# Antibody substitutions against a HicB family antitoxin

The target is a type II toxin-antitoxin system HicB family antitoxin from a Thermoleophilaceae bacterium.

Target sequence: MTYTAVITAGDDGWFCAQVPEVPGAISQGRTLGEARVNVEEALRLALEWRIAEGETPPEPVGVTVSQVTVTSS

Starting antibody Fv, numbered sequentially along each chain: VH: EVQLVESGGGLVQPGGSLRLSCAASGFTFSNSYMHWVRQAPGKGLEWVASIRVSKGRTYYADSVKGRFTISADTSKNTAYLQMNSLRAEDTAVYYCARDVSDDDRSPPLGFGYWGQGTLVTVSS VL: DIQMTQSPSSLSASVGDRVTITCRASQDISSFLAWYQQKPGKAPKLLIYSAFLLQSGVPSRFSGSRSGTDFTLTISSLQPEDFATYYCQQIVPFRGSLTFGQGTKVEIK

All structures and binding outcomes here are computed predictions, with no experimental measurements behind them.

## Around the target's Trp49 and Glu53

Q: In round 1, which way is affinity predicted to shift with heavy-chain arginine 57 to asparagine, heavy-chain proline 107 to methionine and light-chain aspartate 28 to tyrosine?

A: Neither way; the starting design remains the current lead. Asn57 trades a salt bridge to target Glu53 for a hydrogen bond, while Met107 still rests on target Trp49. Tyr28 replaces a like-charge encounter with target Glu41 with a hydrogen bond. Gains and losses may cancel.

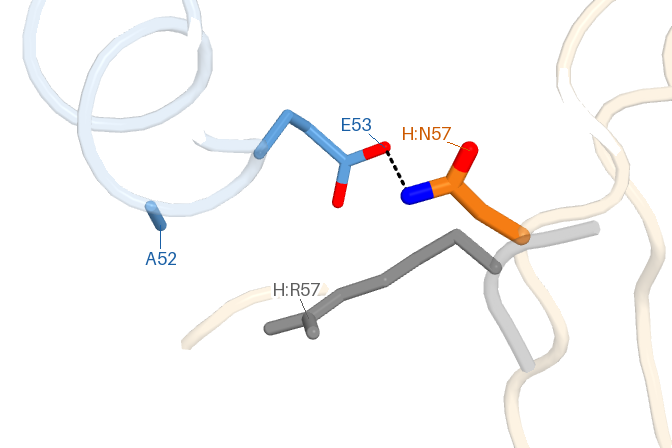
Heavy-chain arginine 57 to asparagine beside target Ala52 and Glu53, with the old side chain gray, the new one orange and target residues blue. Each close-up shows one of several predicted models, with close polar atoms joined by dashes; a bond that most other predictions lack is treated as absent in the text.

Q: In round 2, is the interaction likely to be reinforced by light-chain proline 93 to isoleucine?

A: Yes, likely reinforced, and this becomes the current lead. Proline lies against target Trp49, whereas isoleucine only grazes it. New hydrogen bonds appear elsewhere: heavy-chain Tyr33 to target Trp49, heavy-chain Arg57 to the target's Ala52 backbone, and light-chain Ser31 to target Ser27. The benefit may be indirect, with proline's removal letting the loops settle differently.

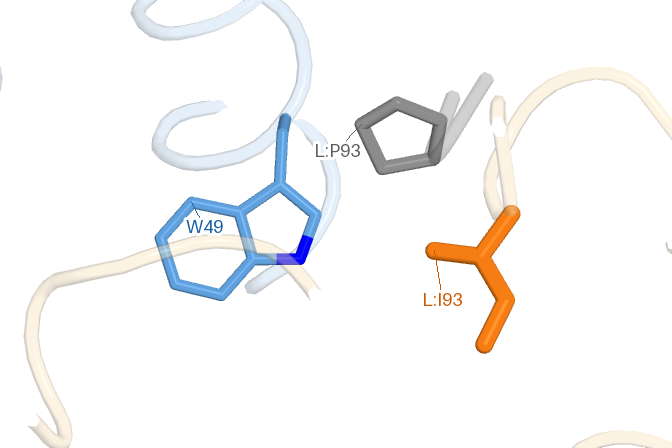
Light-chain proline 93 to isoleucine beside target Trp49.

Q: In round 3, are heavy-chain arginine 105 to asparagine, light-chain aspartate 28 to asparagine and light-chain phenylalanine 94 to tryptophan likely to harm binding?

A: No, they are likely beneficial, and all three are carried forward. Asn105 keeps the backbone hydrogen bond to target Arg50 without bringing a positive charge near it. Asn28 hydrogen-bonds to target Glu41, which aspartate would repel. Trp94, in CDR-L3, still covers target Leu45, Glu48 and Trp49, giving up Ala52 but adding a hydrogen bond to Glu48. Their separate contributions are unknown.

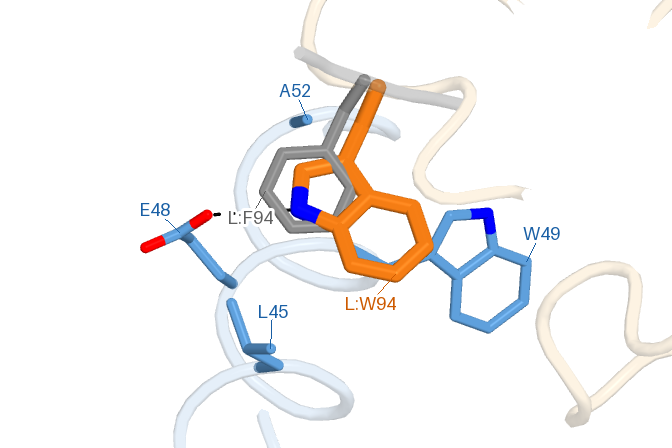
Light-chain phenylalanine 94 to tryptophan beside target Leu45, Glu48, Trp49 and Ala52.

Q: In round 4, is heavy-chain tyrosine 33 to arginine a predicted improvement over the current lead?

A: No, it is on par and is not kept. This CDR-H1 position loses its hydrogen bond to target Trp49, and arginine finds no lasting partner. New contacts from heavy-chain Asp103 to target Pro23 and heavy-chain Pro108 to Trp49 may compensate.

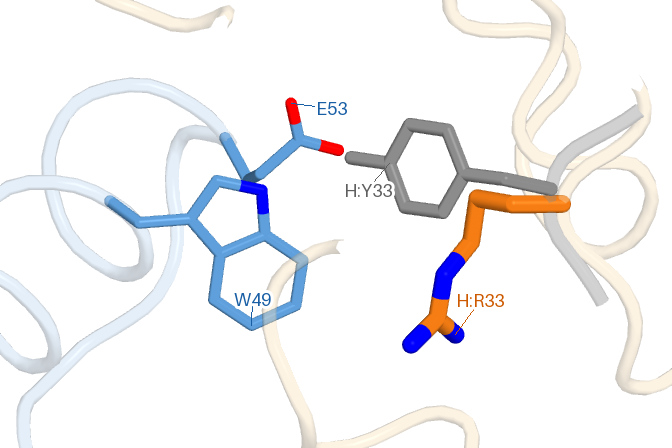
Heavy-chain tyrosine 33 to arginine near target Trp49 and Glu53.

## Along the target's helix and neighboring loop

Q: In round 5, where does predicted affinity move with heavy-chain serine 106 to tyrosine, light-chain serine 31 to asparagine and light-chain phenylalanine 32 to tyrosine?

A: Sharply downward, so the lead stands. Tyr106 reaches target Gly24 as well as Pro23, but Asn31 loses a hydrogen bond to target Ser27. Phe32 fits against target Gly24, Leu45 and Ala46; tyrosine hydrogen-bonds to the Gly24 backbone and loses Ala46. This nonpolar site may accommodate a hydroxyl poorly.

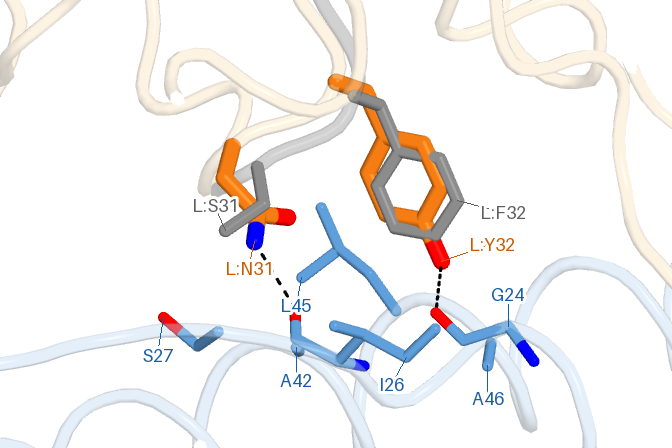
Light-chain phenylalanine 32 to tyrosine and serine 31 to asparagine near target Gly24, Ile26, Ser27, Leu45 and Ala46.

Q: For round 6, predict the affinity shift from heavy-chain tyrosine 33 to arginine, heavy-chain asparagine 105 to aspartate and light-chain leucine 53 to phenylalanine.

A: Affinity likely drops, and none is kept. Arg33 again loses the hydrogen bond to target Trp49. Asp105 forms a salt bridge with target Arg50 but sits near the negative target Glu55. Phe53 spreads over target Cys16, Ile26 and Ser27 while light-chain Phe52 loses Cys16 and Ile26, suggesting that the rings compete for one surface.

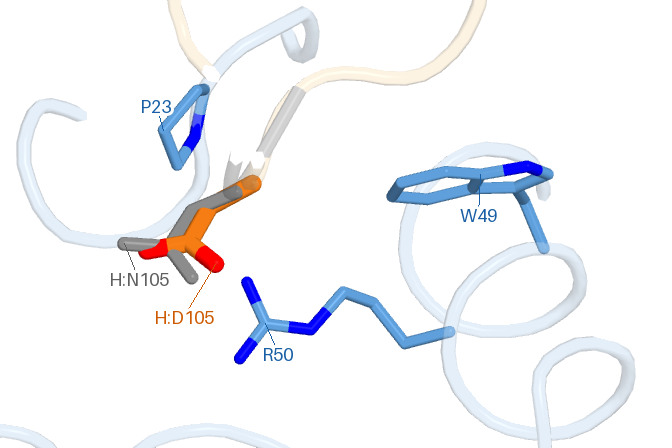
Heavy-chain asparagine 105 to aspartate near target Pro23, Trp49 and Arg50.

Q: In round 7, are heavy-chain asparagine 105 to aspartate, light-chain asparagine 28 to aspartate and light-chain tryptophan 94 to phenylalanine likely to reinforce the interaction?

A: No, they likely undermine it, and the lead is unchanged. Asp105 again pairs with target Arg50 close to Glu55. Asp28 brings a negative charge back beside target Glu41, and Phe94 cannot hydrogen-bond to target Glu48. Two like-charge encounters and the lost hydrogen bonds plausibly outweigh one salt bridge.

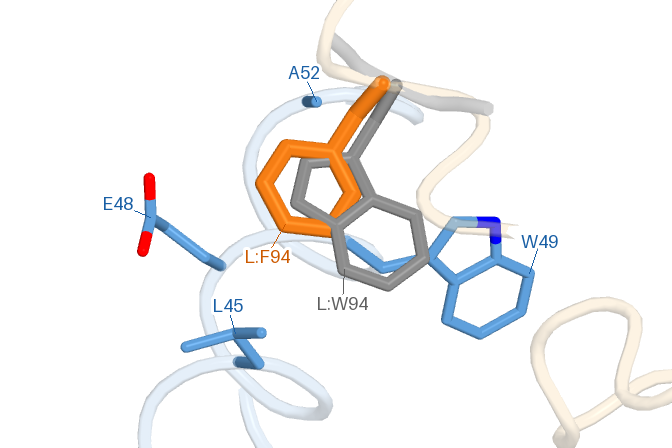
Light-chain tryptophan 94 to phenylalanine beside target Leu45, Glu48, Trp49 and Ala52.

Q: In round 8, is binding likely to suffer from heavy-chain asparagine 105 to tyrosine, light-chain isoleucine 29 to methionine and light-chain serine 30 to arginine?

A: Yes, likely severely, so they are dropped. Tyr105 keeps the backbone bond to target Arg50, and Met29, like isoleucine, only brushes target Leu45. Arg30 gains a salt bridge to target Glu41, but approaches the positive Arg44 and loses serine's bond to the Ala42 backbone. Light-chain Asn28 and Ser31 also lose hydrogen bonds, suggesting that CDR-L1 is disturbed.

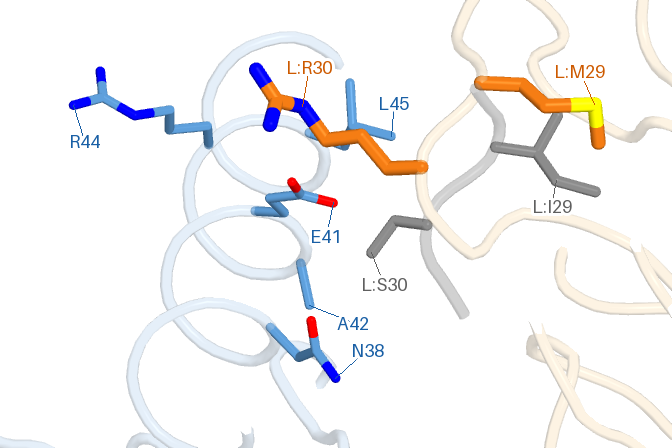
Light-chain serine 30 to arginine and isoleucine 29 to methionine near target Glu41, Ala42, Arg44 and Leu45.

Q: In round 9, is heavy-chain asparagine 105 to glutamate expected to bind better than the current lead?

A: No, it is on par, and asparagine stays. Glutamate adds a salt bridge to target Arg50, perhaps offset by the cost of shedding water from both charges. Every residue tried at this CDR-H3 position keeps the backbone hydrogen bond to Arg50.

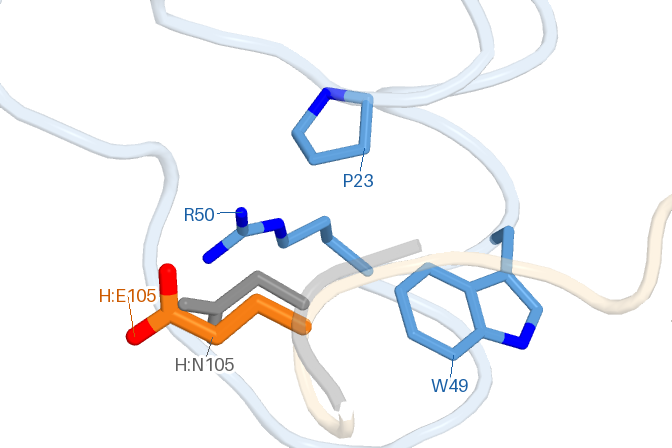
Heavy-chain asparagine 105 to glutamate near target Pro23, Trp49 and Arg50.

Q: In round 10, which way does predicted affinity move with light-chain asparagine 28 to lysine?

A: It stays put, as does the lead. Lysine loses the hydrogen bond to target Glu41 and hardly reaches it. Avoiding a negative charge here may matter more than making that bond.

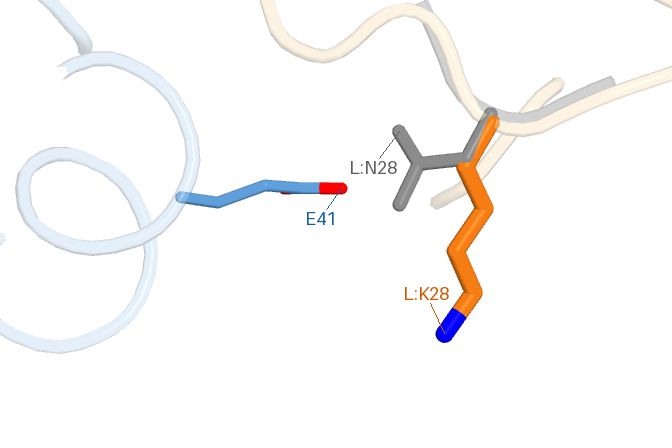
Light-chain asparagine 28 to lysine near target Glu41.

## The target's strands and helical face

Q: For round 11, predict how light-chain phenylalanine 52 to asparagine shifts affinity.

A: Affinity likely drops, so phenylalanine stays. From CDR-L2, its ring spans target Cys16, Ile26, Ser27 and Gln28. Asparagine holds only Gln28, and a hydrogen bond there apparently cannot replace broad nonpolar coverage of the strands.

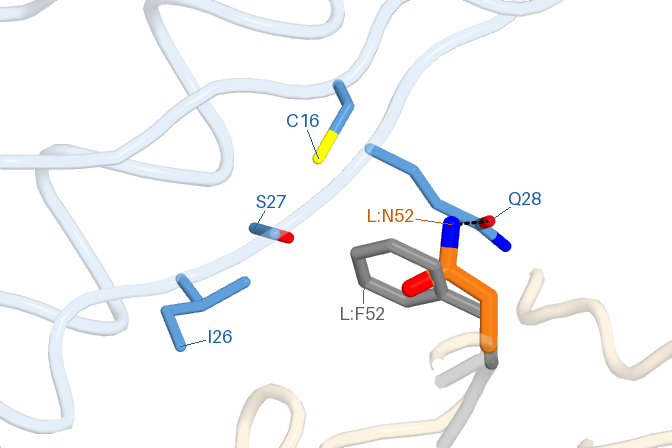
Light-chain phenylalanine 52 to asparagine beside target Cys16, Ile26, Ser27 and Gln28.

Q: In round 12, is the interaction likely reinforced by heavy-chain arginine 57 to asparagine, light-chain phenylalanine 32 to leucine and light-chain arginine 95 to histidine?

A: No, it is likely badly undermined, and the lead holds. Asn57 and His95 give up salt bridges to target Glu53 and Glu48, respectively. Leu32 retains target Leu45 but loses Gly24 and Ala46. The antibody shifts position, perhaps because several anchors weaken together.

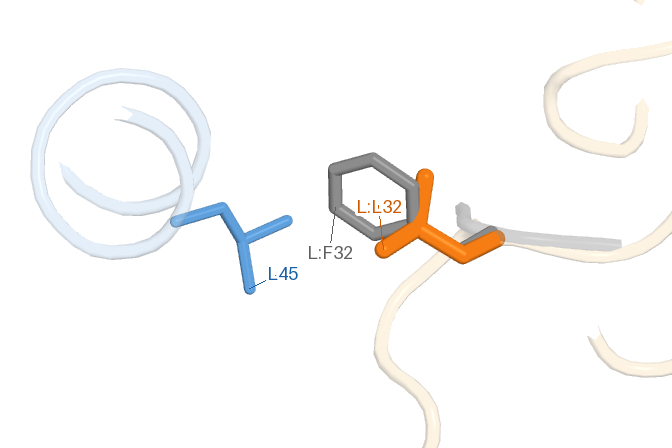
Light-chain phenylalanine 32 to leucine beside target Leu45, with the old binder overlaid on the new pose.

Q: In round 13, are light-chain serine 30 to tyrosine, leucine 53 to proline and arginine 95 to lysine likely to be harmful?

A: Yes, likely very harmful, and none is retained. Tyr30 lies on target Glu41 and Leu45 but loses the bond to the Ala42 backbone. Pro53 lets go of target Ile26. Lys95, although still positive, loses the salt bridge to target Glu48, so arginine's reach or shape may matter.

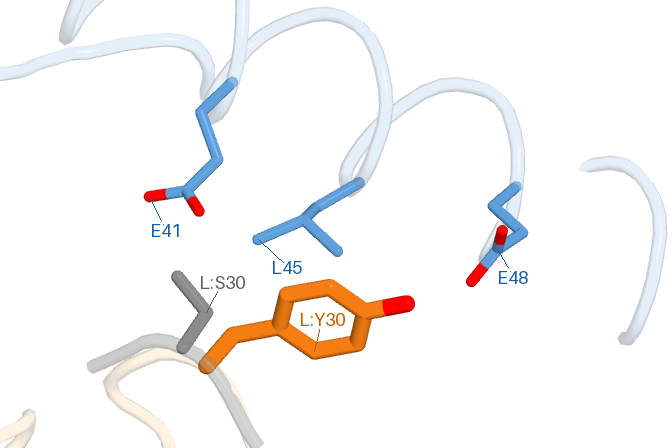
Light-chain serine 30 to tyrosine near target Glu41, Leu45 and Glu48, with the old binder overlaid on the new pose.

Q: In round 14, do heavy-chain lysine 55 to arginine, light-chain serine 30 to alanine and light-chain valine 92 to leucine improve predicted binding?

A: Yes, and this variant becomes the current lead. Arg55 forms a salt bridge with target Glu55, which lysine scarcely contacts in the preceding lead. Ala30 gives up a hydrogen bond but nestles against target Glu41 and Ala42. Leu92 reaches target Leu45, where the shorter valine makes no stable contact. Any of these could contribute.

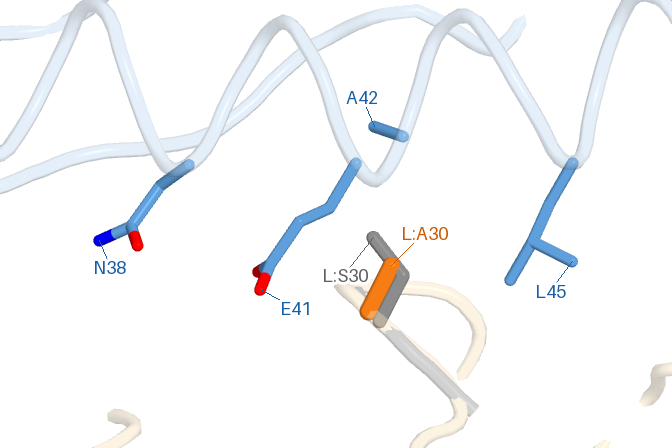
Light-chain serine 30 to alanine near target Asn38, Glu41, Ala42 and Leu45.

Q: In round 15, where does predicted affinity go with heavy-chain tyrosine 33 to glycine, heavy-chain proline 108 to glutamate and light-chain phenylalanine 52 to arginine?

A: Steeply downward, leaving the lead in place. Gly33 and Glu108 both lose touch with target Trp49. Arg52 of the light chain finds target Asp12 and Trp14 but abandons Cys16, Ile26 and Ser27. Heavy-chain Arg52 also loses its salt bridges to target Glu53 and Glu55, so both chains appear to suffer.

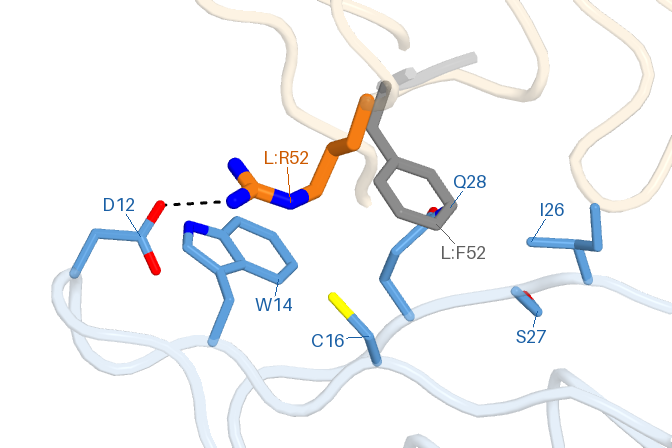
Light-chain phenylalanine 52 to arginine near target Asp12, Trp14, Cys16, Ile26 and Gln28.

## The target's Pro23 loop and adjoining surface

Q: For round 16, predict the effect on affinity of heavy-chain arginine 55 to lysine, heavy-chain serine 106 to isoleucine and light-chain alanine 30 to serine.

A: Affinity likely drops, and the lead remains. Lys55 keeps the salt bridge to target Glu55, Ile106 still touches target Pro23, and Ser30 regains its bond to the target's Ala42 backbone. These contacts do not explain the decline, though light-chain Phe32 losing target Gly24 and Ala46 might.

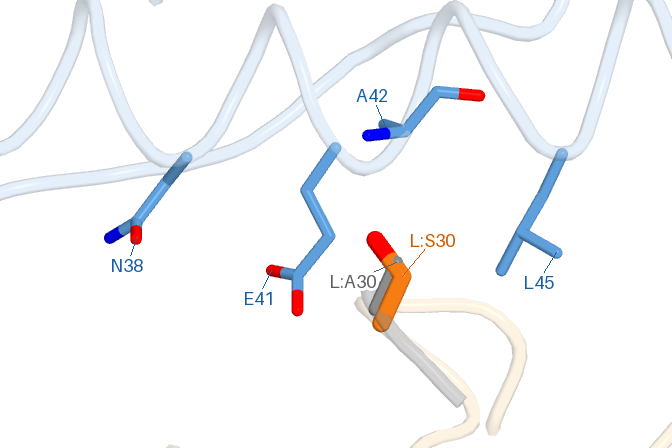
Light-chain alanine 30 to serine near target Asn38, Glu41, Ala42 and Leu45.

Q: In round 17, is heavy-chain serine 106 to tyrosine likely to reinforce the interaction?

A: No, it likely leaves it as is, and serine stays. Tyrosine adds target Gly24 to its Pro23 contact while light-chain Phe32 loses Gly24, possibly an even exchange. Although the lead has since changed, this points toward the light-chain substitutions as the trouble in round 5.

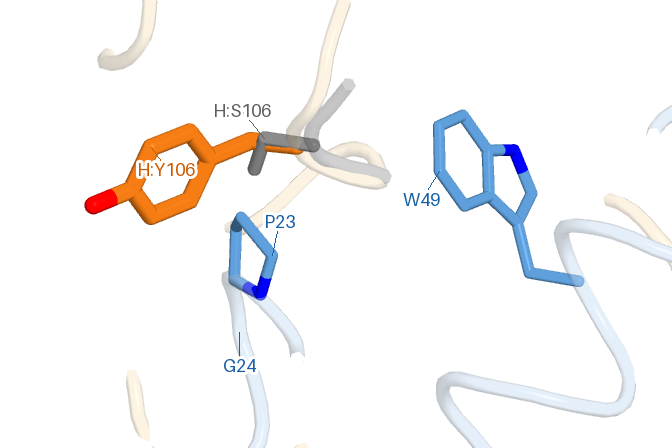
Heavy-chain serine 106 to tyrosine near target Pro23, Gly24 and Trp49.

Q: In round 18, are light-chain serine 31 to asparagine, phenylalanine 32 to isoleucine and phenylalanine 52 to methionine likely to harm binding?

A: Yes, likely greatly, and they are discarded. Asn31 preserves the hydrogen bond to the target's Ile26 backbone. Ile32 only skims target Leu45, losing Gly24, Ala42 and Ala46. Met52 touches target Trp14 and Gln28 but leaves Cys16, Ile26 and Ser27. Greasy side chains seem insufficient without the rings' shape.

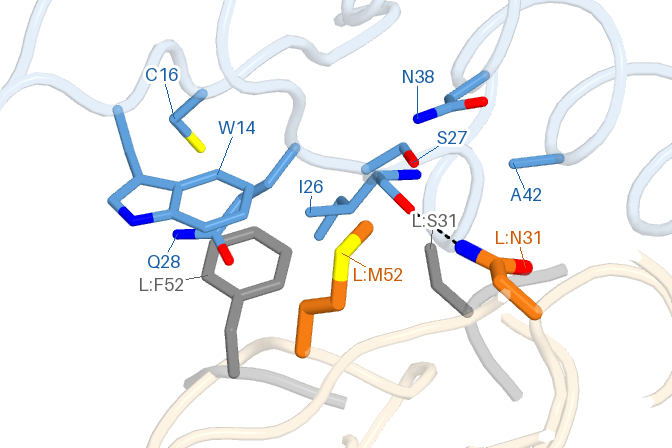
Light-chain phenylalanine 52 to methionine and serine 31 to asparagine near target Trp14, Cys16, Ile26, Ser27 and Gln28.

## The whole interface

The best design comes from round 14 and is predicted to bind far better than the start. It carries heavy-chain Arg55 and Asn105 and light-chain Asn28, Ala30, Leu92, Ile93 and Trp94.

Final sequence: VH: EVQLVESGGGLVQPGGSLRLSCAASGFTFSNSYMHWVRQAPGKGLEWVASIRVSRGRTYYADSVKGRFTISADTSKNTAYLQMNSLRAEDTAVYYCARDVSDDDNSPPLGFGYWGQGTLVTVSS VL: DIQMTQSPSSLSASVGDRVTITCRASQNIASFLAWYQQKPGKAPKLLIYSAFLLQSGVPSRFSGSRSGTDFTLTISSLQPEDFATYYCQQILIWRGSLTFGQGTKVEIK

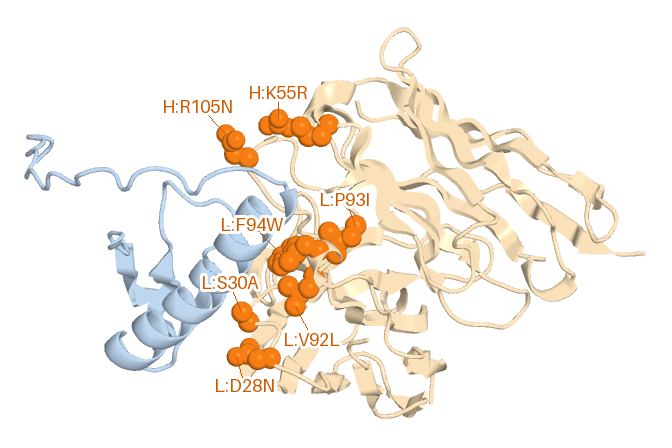
The final complex, with the target pale blue, the binder pale orange and side chains that differ from the start as orange spheres.

The predictions favor phenylalanine at light-chain 52, covering the target's strands, and at light-chain 32, against target Gly24, Ala42, Leu45 and Ala46. Only position 52 is tested alone, but every variant replacing either ring fares worse. Nearby, the favored light chain has a small residue at 30, leucines at 53 and 92, isoleucine rather than proline at 93, and a tryptophan at 94 that both covers the helix and hydrogen-bonds to target Glu48.

Around this core, the predictions favor arginines at heavy-chain 52, 55 and 57 facing target Glu53 and Glu55, and at light-chain 95 facing Glu48. Neutral asparagines suit light-chain 28 and heavy-chain 105, though both positions tolerate alternatives, as do heavy-chain 33 and 106.

The predictions generally disfavor aspartate at light-chain 28 or heavy-chain 105, bulk at light-chain 30, and a second ring crowding light-chain Phe52, all judged from combined substitutions. Above all, they disfavor giving up broad aromatic contact for a single hydrogen bond or salt bridge.